# Changes to a nanobody directed against an aegerolysin family protein

The target was an aegerolysin family protein from Enterobacterales, and the sequence used may represent only one domain of it.

Target sequence: MSYKQWVDISIKPINFDMTIKNVTLHWGKFHAQSNKDIEIPLSRLEGKIIHANTIYDICSCGRDGASTGTQGSISLFDGKKWIAEYIWNNPWWPSASESLLVCDVSLDYFYRSQLYGIGEYERPIGSVIIDVIKHQDQKT

The binder was a nanobody (VHH), numbered here sequentially along its chain.

Starting sequence: QVQLQESGGGLVQAGGSLRLSCVASGRISDLYAMVWFRQAPGKERKFVAAIGRTIIKYAESVKGRFTISRDNAKNTVHLQMNSLKPEDTAVYYCHSGVSRYEEDYWGKGTQVTVSS

Modelled complex:
């Protein structure tokens, strides 16, 4: 099958455990990393804990035969603290894709990610890398 | 170079409304998303609302009370703030990034003060 609208979000929290919350999908589906035909329900992602210094991939694409793409958002938490939100829209036709990572301006976290992006017409968003580094406290 | 200028701040009683504007000028063809932040004294600069071409997002603390909108013909973004609370008191900043570049731009800020 051909899925022209997709995003693969690779998330790596550094020095903290990250929780995925508020998983939202307006259009499309989540799917297994190596197989777009294997759908993953939103409930499997909601509340997922990404352990410190490990990578977790969240993959989404349009539905085969639908005149939609993929559009959604995820919130990134450190415990109870909201630290960032990633929002995407990879429309089927005729618009360019969009993605946006919003966060507070903080001294506690450093982000090694593209914060804004516009894809090309009829192209996927593609691979997105979100590395969040928590500044380590010197007290222990 | 891009310049961002905020306006529309002021003093208002709790429950009141204000409408903020952010006008972009200069070399704006590469601007993509416009984001409102706010900063209370002694606090970090917090996300409030963002608008792209098709993406709109609000911080949970303002959802349902604030509305972000964009007038591309005037290169202006608005933040309509209703049901204001003393906790909304802050300097409000307009921010924008350029797609595929690491440049970003900030306005000088506009003060919003909500009295009880």
């Amino acid at each position: 099958m051909s899925y022209k609208q997709w995003v693969d979000i690779s998330i790596k929290p550094i020095n903290f455990d990250m929780t995925i919350k508020n998983v939202t999908l307006h259009w499309g589906k989540f799917h297994a990393q190596s197989n777009k035909d294997i759908e993953i329900p939103l409930s499997r992602l909601e509340g997922k804990i990404i352990h410190a210094n490990t990578i977790y991939d969240i993959c989404s694409c349009g539905r085969d035969g639908a005149s939609t793409g993929t559009q959604g958002s995820i919130s990134l938490f450190d415990g109870k603290k909201w630290i960032a939100e990633y929002i995407w829209n990879n429309p089927w036709w005729p618009s360019a894709s969009e993605s946006l990572l919003v966060c507070d301006v903080s001294l506690d976290y450093f982000y090694r990610s593209q914060l804004y992006g516009i894809g090309e017409y009829e192209r996927p968003i593609g691979s997105v890398i979100i590395d969040v580094i928590k500044h380590q406290d010197q007290k222990t | 170079q891009v310049q961002l200028q905020e306006s529309g701040g002021g003093l208002v009683q709790a429950g009141g409304s204000l409408r903020l504007s952010c006008v972009a000028s200069g070399r704006i063809s590469d601007l993509y998303a416009m984001v409102w932040f706010r900063q209370a004294p002694g606090k970090e600069r917090k996300f409030v609302a963002a608008i792209g071409r098709t993406i709109i997002k609000y911080a949970e603390s303002v959802k349902g009370r604030f509305t972000i909108s964009r007038d591309n013909a005037k290169n202006t973004v608005h933040l309509q703030m209703n049901s204001l609370k003393p906790e909304d008191t802050a300097v409000y900043y307009c921010h924008s990034g350029v797609s595929r570049y690491e440049e970003d731009y900030w306005g000088k800020g506009t003060q919003v003060t909500v009295s009880s």

The site comprised target strands bearing E85, I87, E98, L100, V102, Y116 and I118, and a loop running from C103 to D108. Initially, the binder's CDR1 lay against Y116, its CDR2 ran alongside E98, and its framework met the loop.

All structures and binding effects described here were computed, and would need confirming by experiment. Each trial modified the current lead, the best design up to that point, and changes were carried forward only if they improved on it.

## Trial 1: Y32→H + V35→I

The binder's Y32, in CDR1, rested against target Y116, G117 and I118, while V35 made no lasting contact. The predicted verdict was improved binding, and this variant became the current lead.

The smaller H32 retained only Y116, and I35 stayed clear of the target. The contacts did not explain the gain, and neither change could be credited alone.

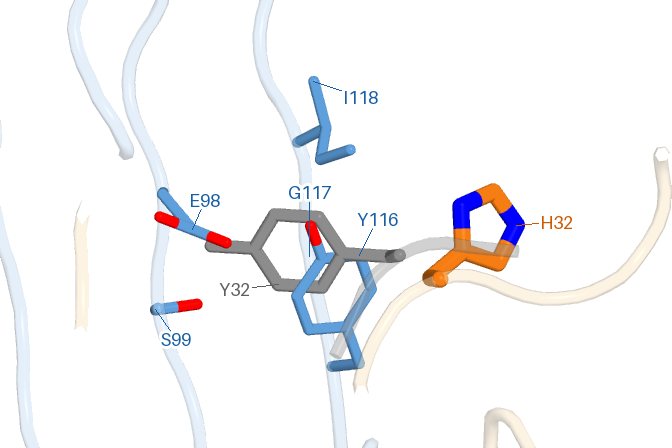
Y32→H beside target Y116, G117 and I118, with the old side chain gray, the new one orange and target residues blue. Throughout, dashed lines are the polar contacts of just the one model drawn; the description keeps to bonds found in a majority of the models.

## Trial 2: T54→N + V98→T

In CDR2, T54 hydrogen-bonded to target N89 and E98, with a further backbone bond to E98. The binder's V98, in CDR3, grazed target Y116. Predicted affinity stayed essentially flat, and the lead was kept.

N54 preserved only the backbone bond, and T98 still grazed Y116. The threonine's other hydrogen bonds therefore appeared dispensable.

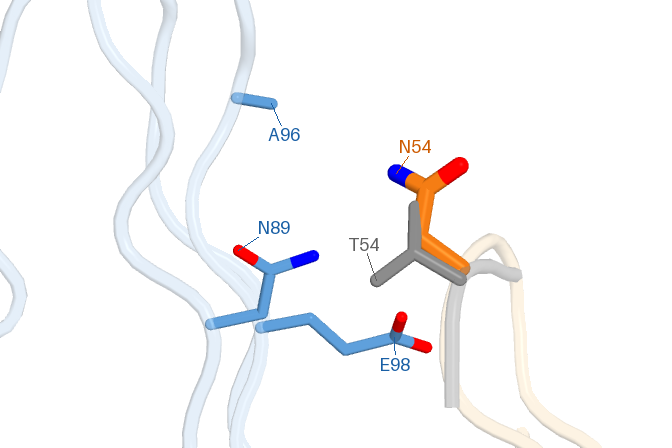
T54→N near target N89, A96 and E98.

## Trial 3: G52→F + G97→D + V98→A

G52 of CDR2 lightly touched target E98, while G97 and V98 of CDR3 brushed target Y116. The modelled interface was plausibly far less stable afterwards.

No reliable binding arrangement emerged. A ring replacing glycine may have crowded CDR2, or aspartate may have been unwelcome near the aromatic Y116.

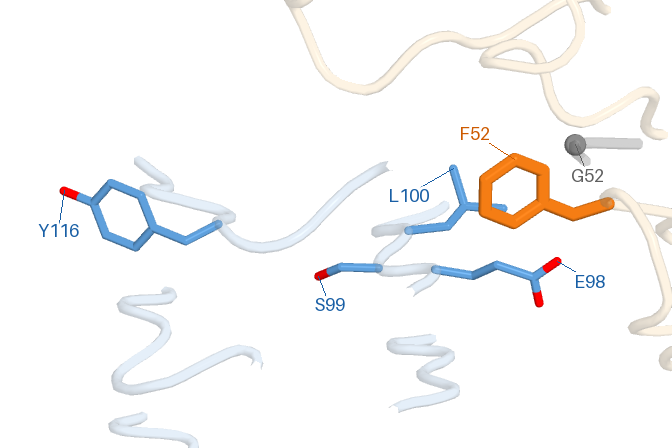
G52→F with target E98, S99, L100 and Y116.

## Trial 4: G52→F + R53→T + K57→Y

All three positions lay in CDR2. G52 skimmed target E98, R53 made a backbone hydrogen bond to E98 and leaned on I118, and K57 lay against I87 and formed a salt bridge with E85. Predicted binding was far worse than that of the current lead.

F52 reached target S99, L100 and Y116 through I118, while T53 and Y57 hydrogen-bonded to E98 and E85, respectively. However, the binder shifted, and its framework lost hydrogen bonds to target V105 and S106. Accommodating the phenyl ring may have displaced it, although no change was isolated.

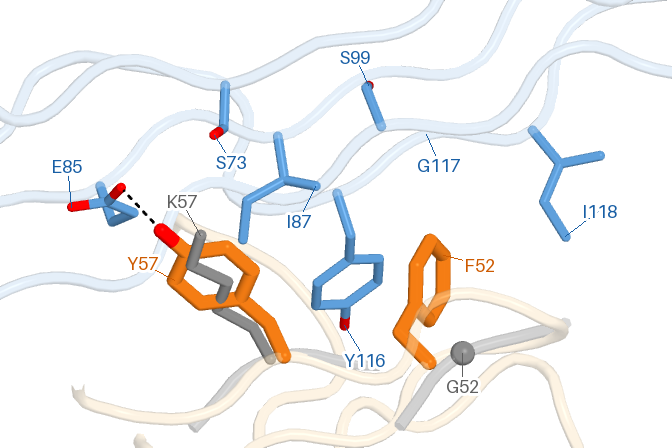
K57→Y + G52→F among target E85, I87, S99, Y116 and I118.

## Trial 5: S99→K + R100→S + Y101→F

In CDR3, S99 just reached target L115, whereas R100 and Y101 had no persistent partners. Against the current lead, these changes were predicted to make a much poorer binder.

The binder moved, K99 and S100 held no stable contact, and F101 only brushed target S113. So few contacts offered little explanation, though an altered CDR3 conformation was possible.

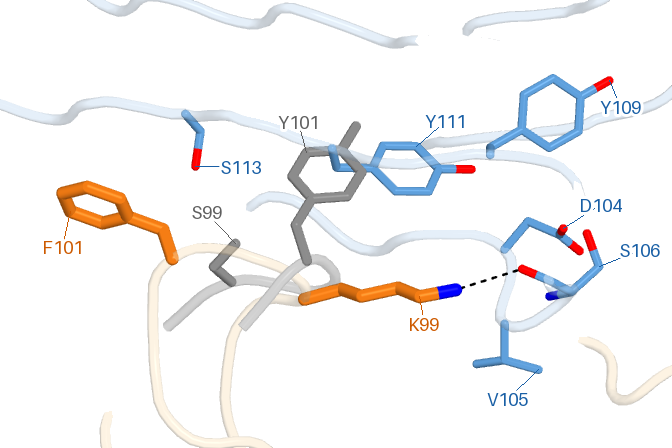
S99→K + Y101→F near target D104, V105, Y111 and S113, with the earlier binder overlaid on the variant's pose.

## Trial 6: A33→Y + G52→W

A33 of CDR1 sat against target Y116, and G52 of CDR2 marginally contacted target E98. The computed verdict was greatly reduced binding.

The variant could not be placed with confidence. Two very small residues had become large aromatics, probably exceeding the space available against the target's strands.

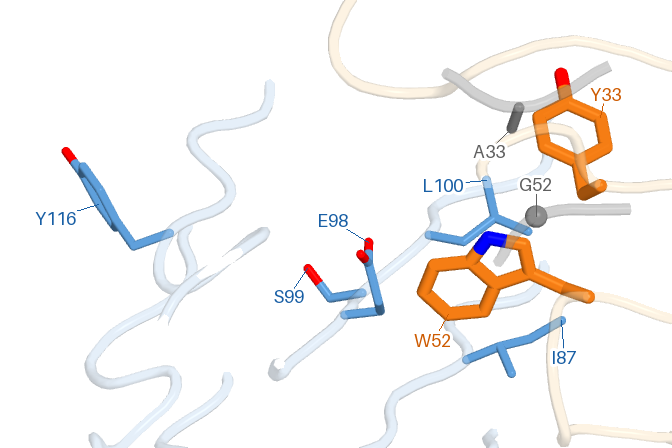
G52→W + A33→Y with target I87, E98, L100 and Y116.

## Trial 7: A33→K + I55→V

A33 touched target Y116. I55, in CDR2, nestled among target I87, W88, E98, S99 and L100, and made a backbone hydrogen bond to E98. Predicted affinity fell sharply.

No dependable pose was found. Valine, one carbon shorter, might have filled the patch less well, but a long, charged lysine beside Y116 could equally have been responsible.

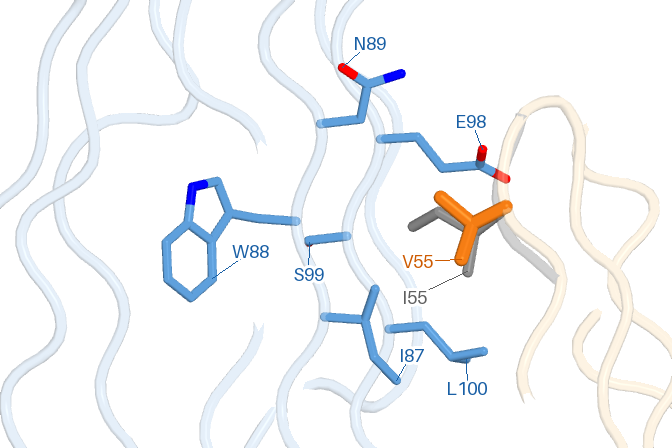
I55→V near target I87, W88, E98 and L100, with the variant overlaid on the earlier pose.

## Trial 8: H32→Y + I55→S

H32 lay against target Y116, and I55 covered the patch around target I87 and L100. The interface was predicted to be much less stable with these changes.

The binder's position became uncertain. Since the starting design had accommodated Y32, the likelier cause was serine, too small and polar to replace isoleucine's hydrophobic contacts.

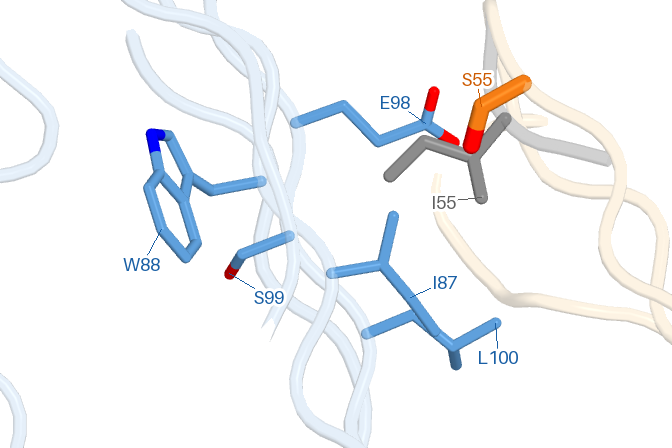
I55→S near target I87, W88 and L100, with the variant overlaid on the earlier pose.

## Trial 9: I55→R + S99→E + R100→Y

I55 lay between target I87 and L100, the binder's S99 brushed target L115, and R100 had no regular partner. Modelled binding fell far below that of the current lead.

No convincing complex formed. Arginine would have brought charge onto a largely nonpolar patch, although the CDR3 changes altered positions also involved in trial 5 and may have contributed.

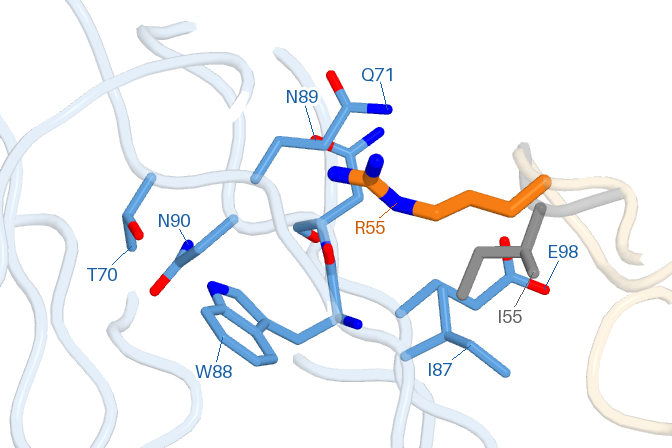
I55→R near target Q71, I87, N89 and E98, with the variant overlaid on the earlier pose.

## Trial 10: H32→I + I55→Y + Y101→E

H32 contacted target Y116, I55 bridged the strands bearing target I87 and L100, and Y101 lacked a stable contact. Relative to the current lead, the result was predicted to be a far poorer binder.

Its placement was unresolved. Tyrosine's broad ring may have fitted badly where a branched aliphatic chain had sat, but the three effects could not be separated.

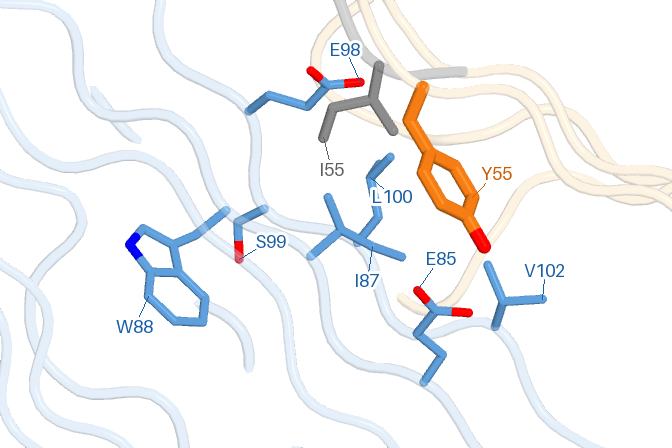
I55→Y with target E85, I87, W88, L100 and V102.

## Trial 11: A50→M + S99→F + R100→V

A50 of CDR2 lightly touched target L100 and V102. In CDR3, S99 skimmed target L115 and R100 was unengaged. The predicted verdict was much weaker binding.

No trustworthy pose was obtained. Methionine may have been too long for the gap, or replacing S99 and R100 may again have disturbed CDR3.

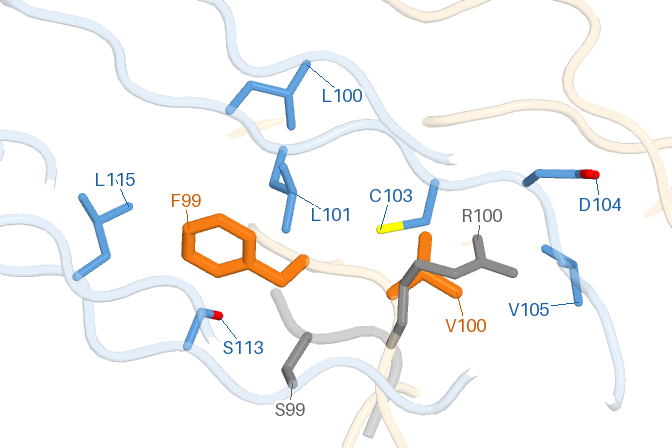
S99→F + R100→V near target L101, C103, S113 and L115.

## Trial 12: H32→T + G52→D + I55→W

H32 rested on target Y116, G52 lay at the edge of target E98, and I55 contacted the patch around I87. Computed affinity dropped steeply.

The variant had no well-defined position. Aspartate could have been repelled by E98, and tryptophan was probably too bulky for the space isoleucine had occupied.

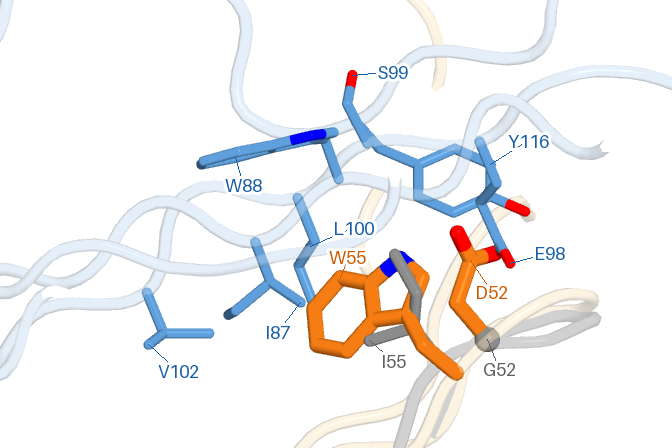
I55→W + G52→D near target I87, E98, L100 and Y116, with the variant overlaid on the earlier pose.

## Trial 13: R53→Y + Y101→H

R53 made its backbone bond to target E98 and touched I118, while Y101 had no settled partner. The resulting interface was plausibly far less stable, according to the prediction.

Y53 kept the bond and lay against target E98, I118 and G119, and H101 remained unengaged. The binder shifted, losing framework contacts with target D104, V105 and S106. The ring at 53 may have prompted this movement, so that added local contact brought no overall benefit.

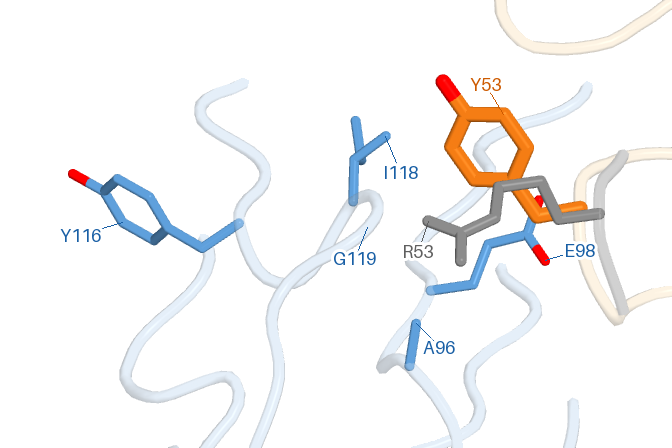
R53→Y beside target E98, I118 and G119.

## Trial 14: A50→V + V98→I + Y101→W

A50 only just reached target L100 and V102, the binder's V98 grazed target Y116, and Y101 made no consistent contact. Predicted binding was on par with that of the current lead, which was retained.

V50 sat more firmly against L100 and V102, I98 brushed L115 and Y116, and W101 found no partner. Framework hydrogen bonds to target V105 and S106 disappeared, perhaps offsetting the closer hydrophobic fit. Their loss alone thus seemed insufficient to explain trials 4 and 13.

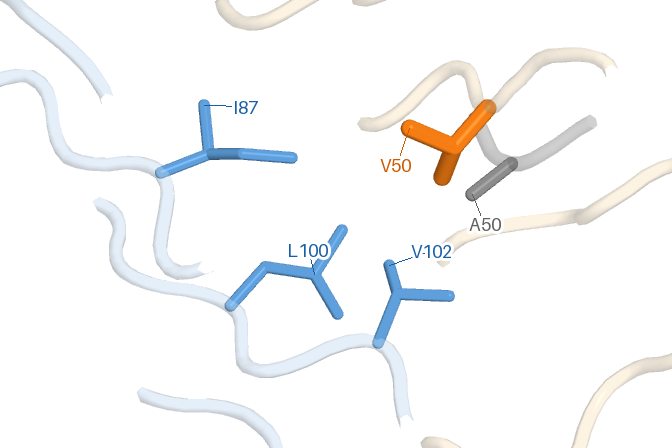
A50→V facing target I87, L100 and V102.

## Trial 15: H32→L + V98→T + Y101→S

H32 leaned on target Y116, which the binder's V98 also skimmed, while Y101 was unengaged. These changes were predicted to leave binding about the same, so the lead stood.

L32 maintained the Y116 contact and added a backbone hydrogen bond to it, while T98 and S101 contributed little. Elsewhere, K57 gained a hydrogen bond to target S73 and I55 lost touch with L100. Position 32 evidently did not require a ring.

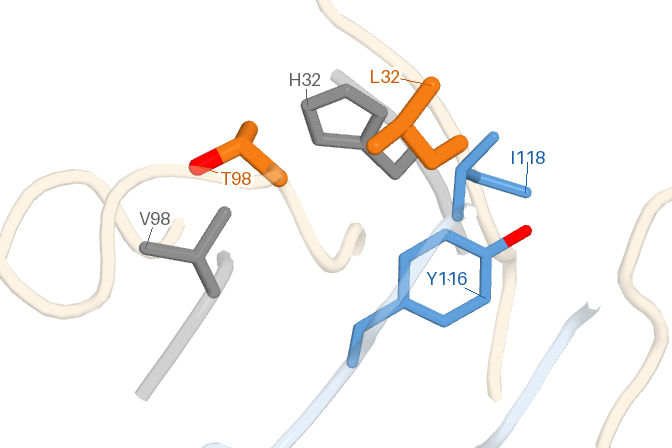
H32→L + V98→T beside target Y116 and I118.

## Trial 16: H32→E + I55→Y

H32 touched target Y116, and I55 sat within the patch formed by target I87, W88 and E98 through L100. The modelled verdict was severely reduced binding.

As in trial 10, a variant carrying Y55 could not be reliably positioned. This recurrence cast suspicion on the tyrosine, although glutamate beside Y116 may also have been unfavorable.

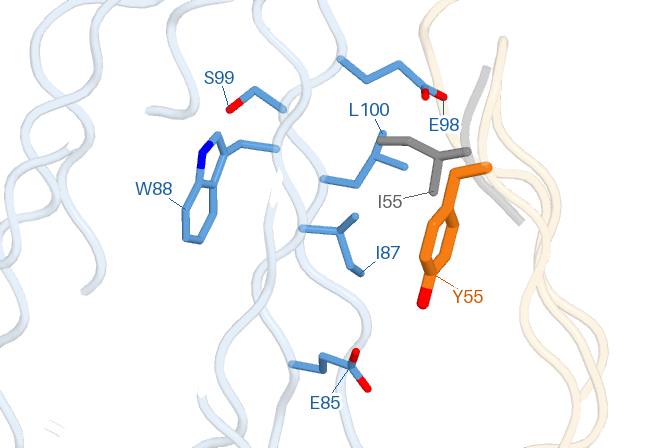
I55→Y among target E85, I87, W88 and L100.

## Trial 17: R53→I + K57→V + G97→F

R53 touched target I118 and made a backbone bond to E98, K57 paired with E85 and lay against I87, and G97 grazed Y116. Predicted affinity rose greatly, and the variant became the current lead.

I53 kept the backbone bond and rested against E98. V57 gave up the salt bridge but contacted target I87 and V102, while F97 settled against L115 and Y116. Broader hydrophobic contact probably outweighed the loss of an ion pair that water would have weakened, though individual contributions remained unknown.

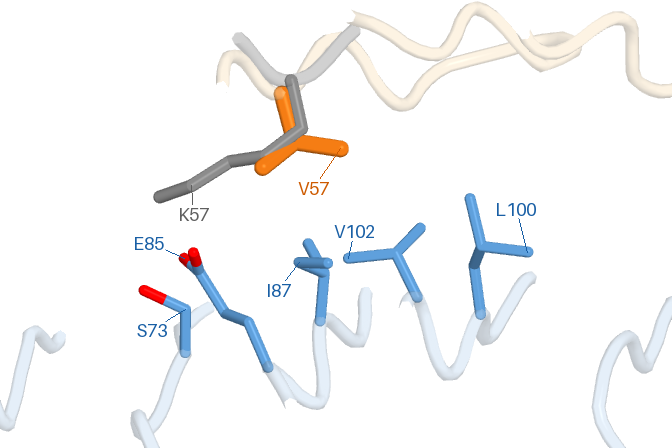
K57→V with target E85, I87, L100 and V102.

## The resulting design

The best design overall carried Y32→H + V35→I + R53→I + K57→V + G97→F. It was predicted to bind far better than the starting nanobody, through a confidently modelled interface.

Final sequence: QVQLQESGGGLVQAGGSLRLSCVASGRISDLHAMIWFRQAPGKERKFVAAIGITIIVYAESVKGRFTISRDNAKNTVHLQMNSLKPEDTAVYYCHSFVSRYEEDYWGKGTQVTVSS

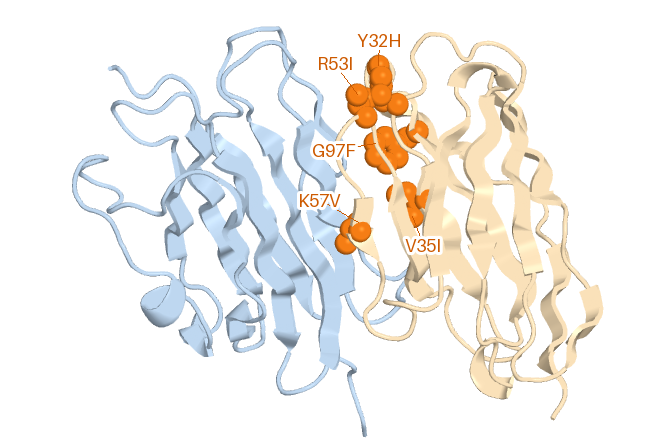
The final complex, with the target pale blue, the binder pale orange and side chains differing from the start as orange spheres.

## What the target wants from a binder

The predictions favored hydrophobic coverage of the target's strands. In CDR2, this meant isoleucine at 55 against target I87 and L100, short branched nonpolar residues at 53 and 57, and backbone hydrogen bonds from 53 through 55 to target E98. The salt bridge to E85 was expendable. Around target L115 and Y116, the favored arrangement was phenylalanine at 97, alanine at 33, serine at 99, and histidine or leucine at 32.

The framework, whose contact residues were never varied, held the other end. Binder F37, R45 and W106 met target V105, F47 lay against W82 and V102, and K46 formed a salt bridge with D104.

Binder positions 54, 98 and 101 tolerated some variation, as did 50 with valine. The predictions argued against adding a side chain at G52, enlarging A33, placing tyrosine at 53, replacing I55, or changing S99 and R100 together. Each such change accompanied a large predicted loss of binding, although none was tested alone.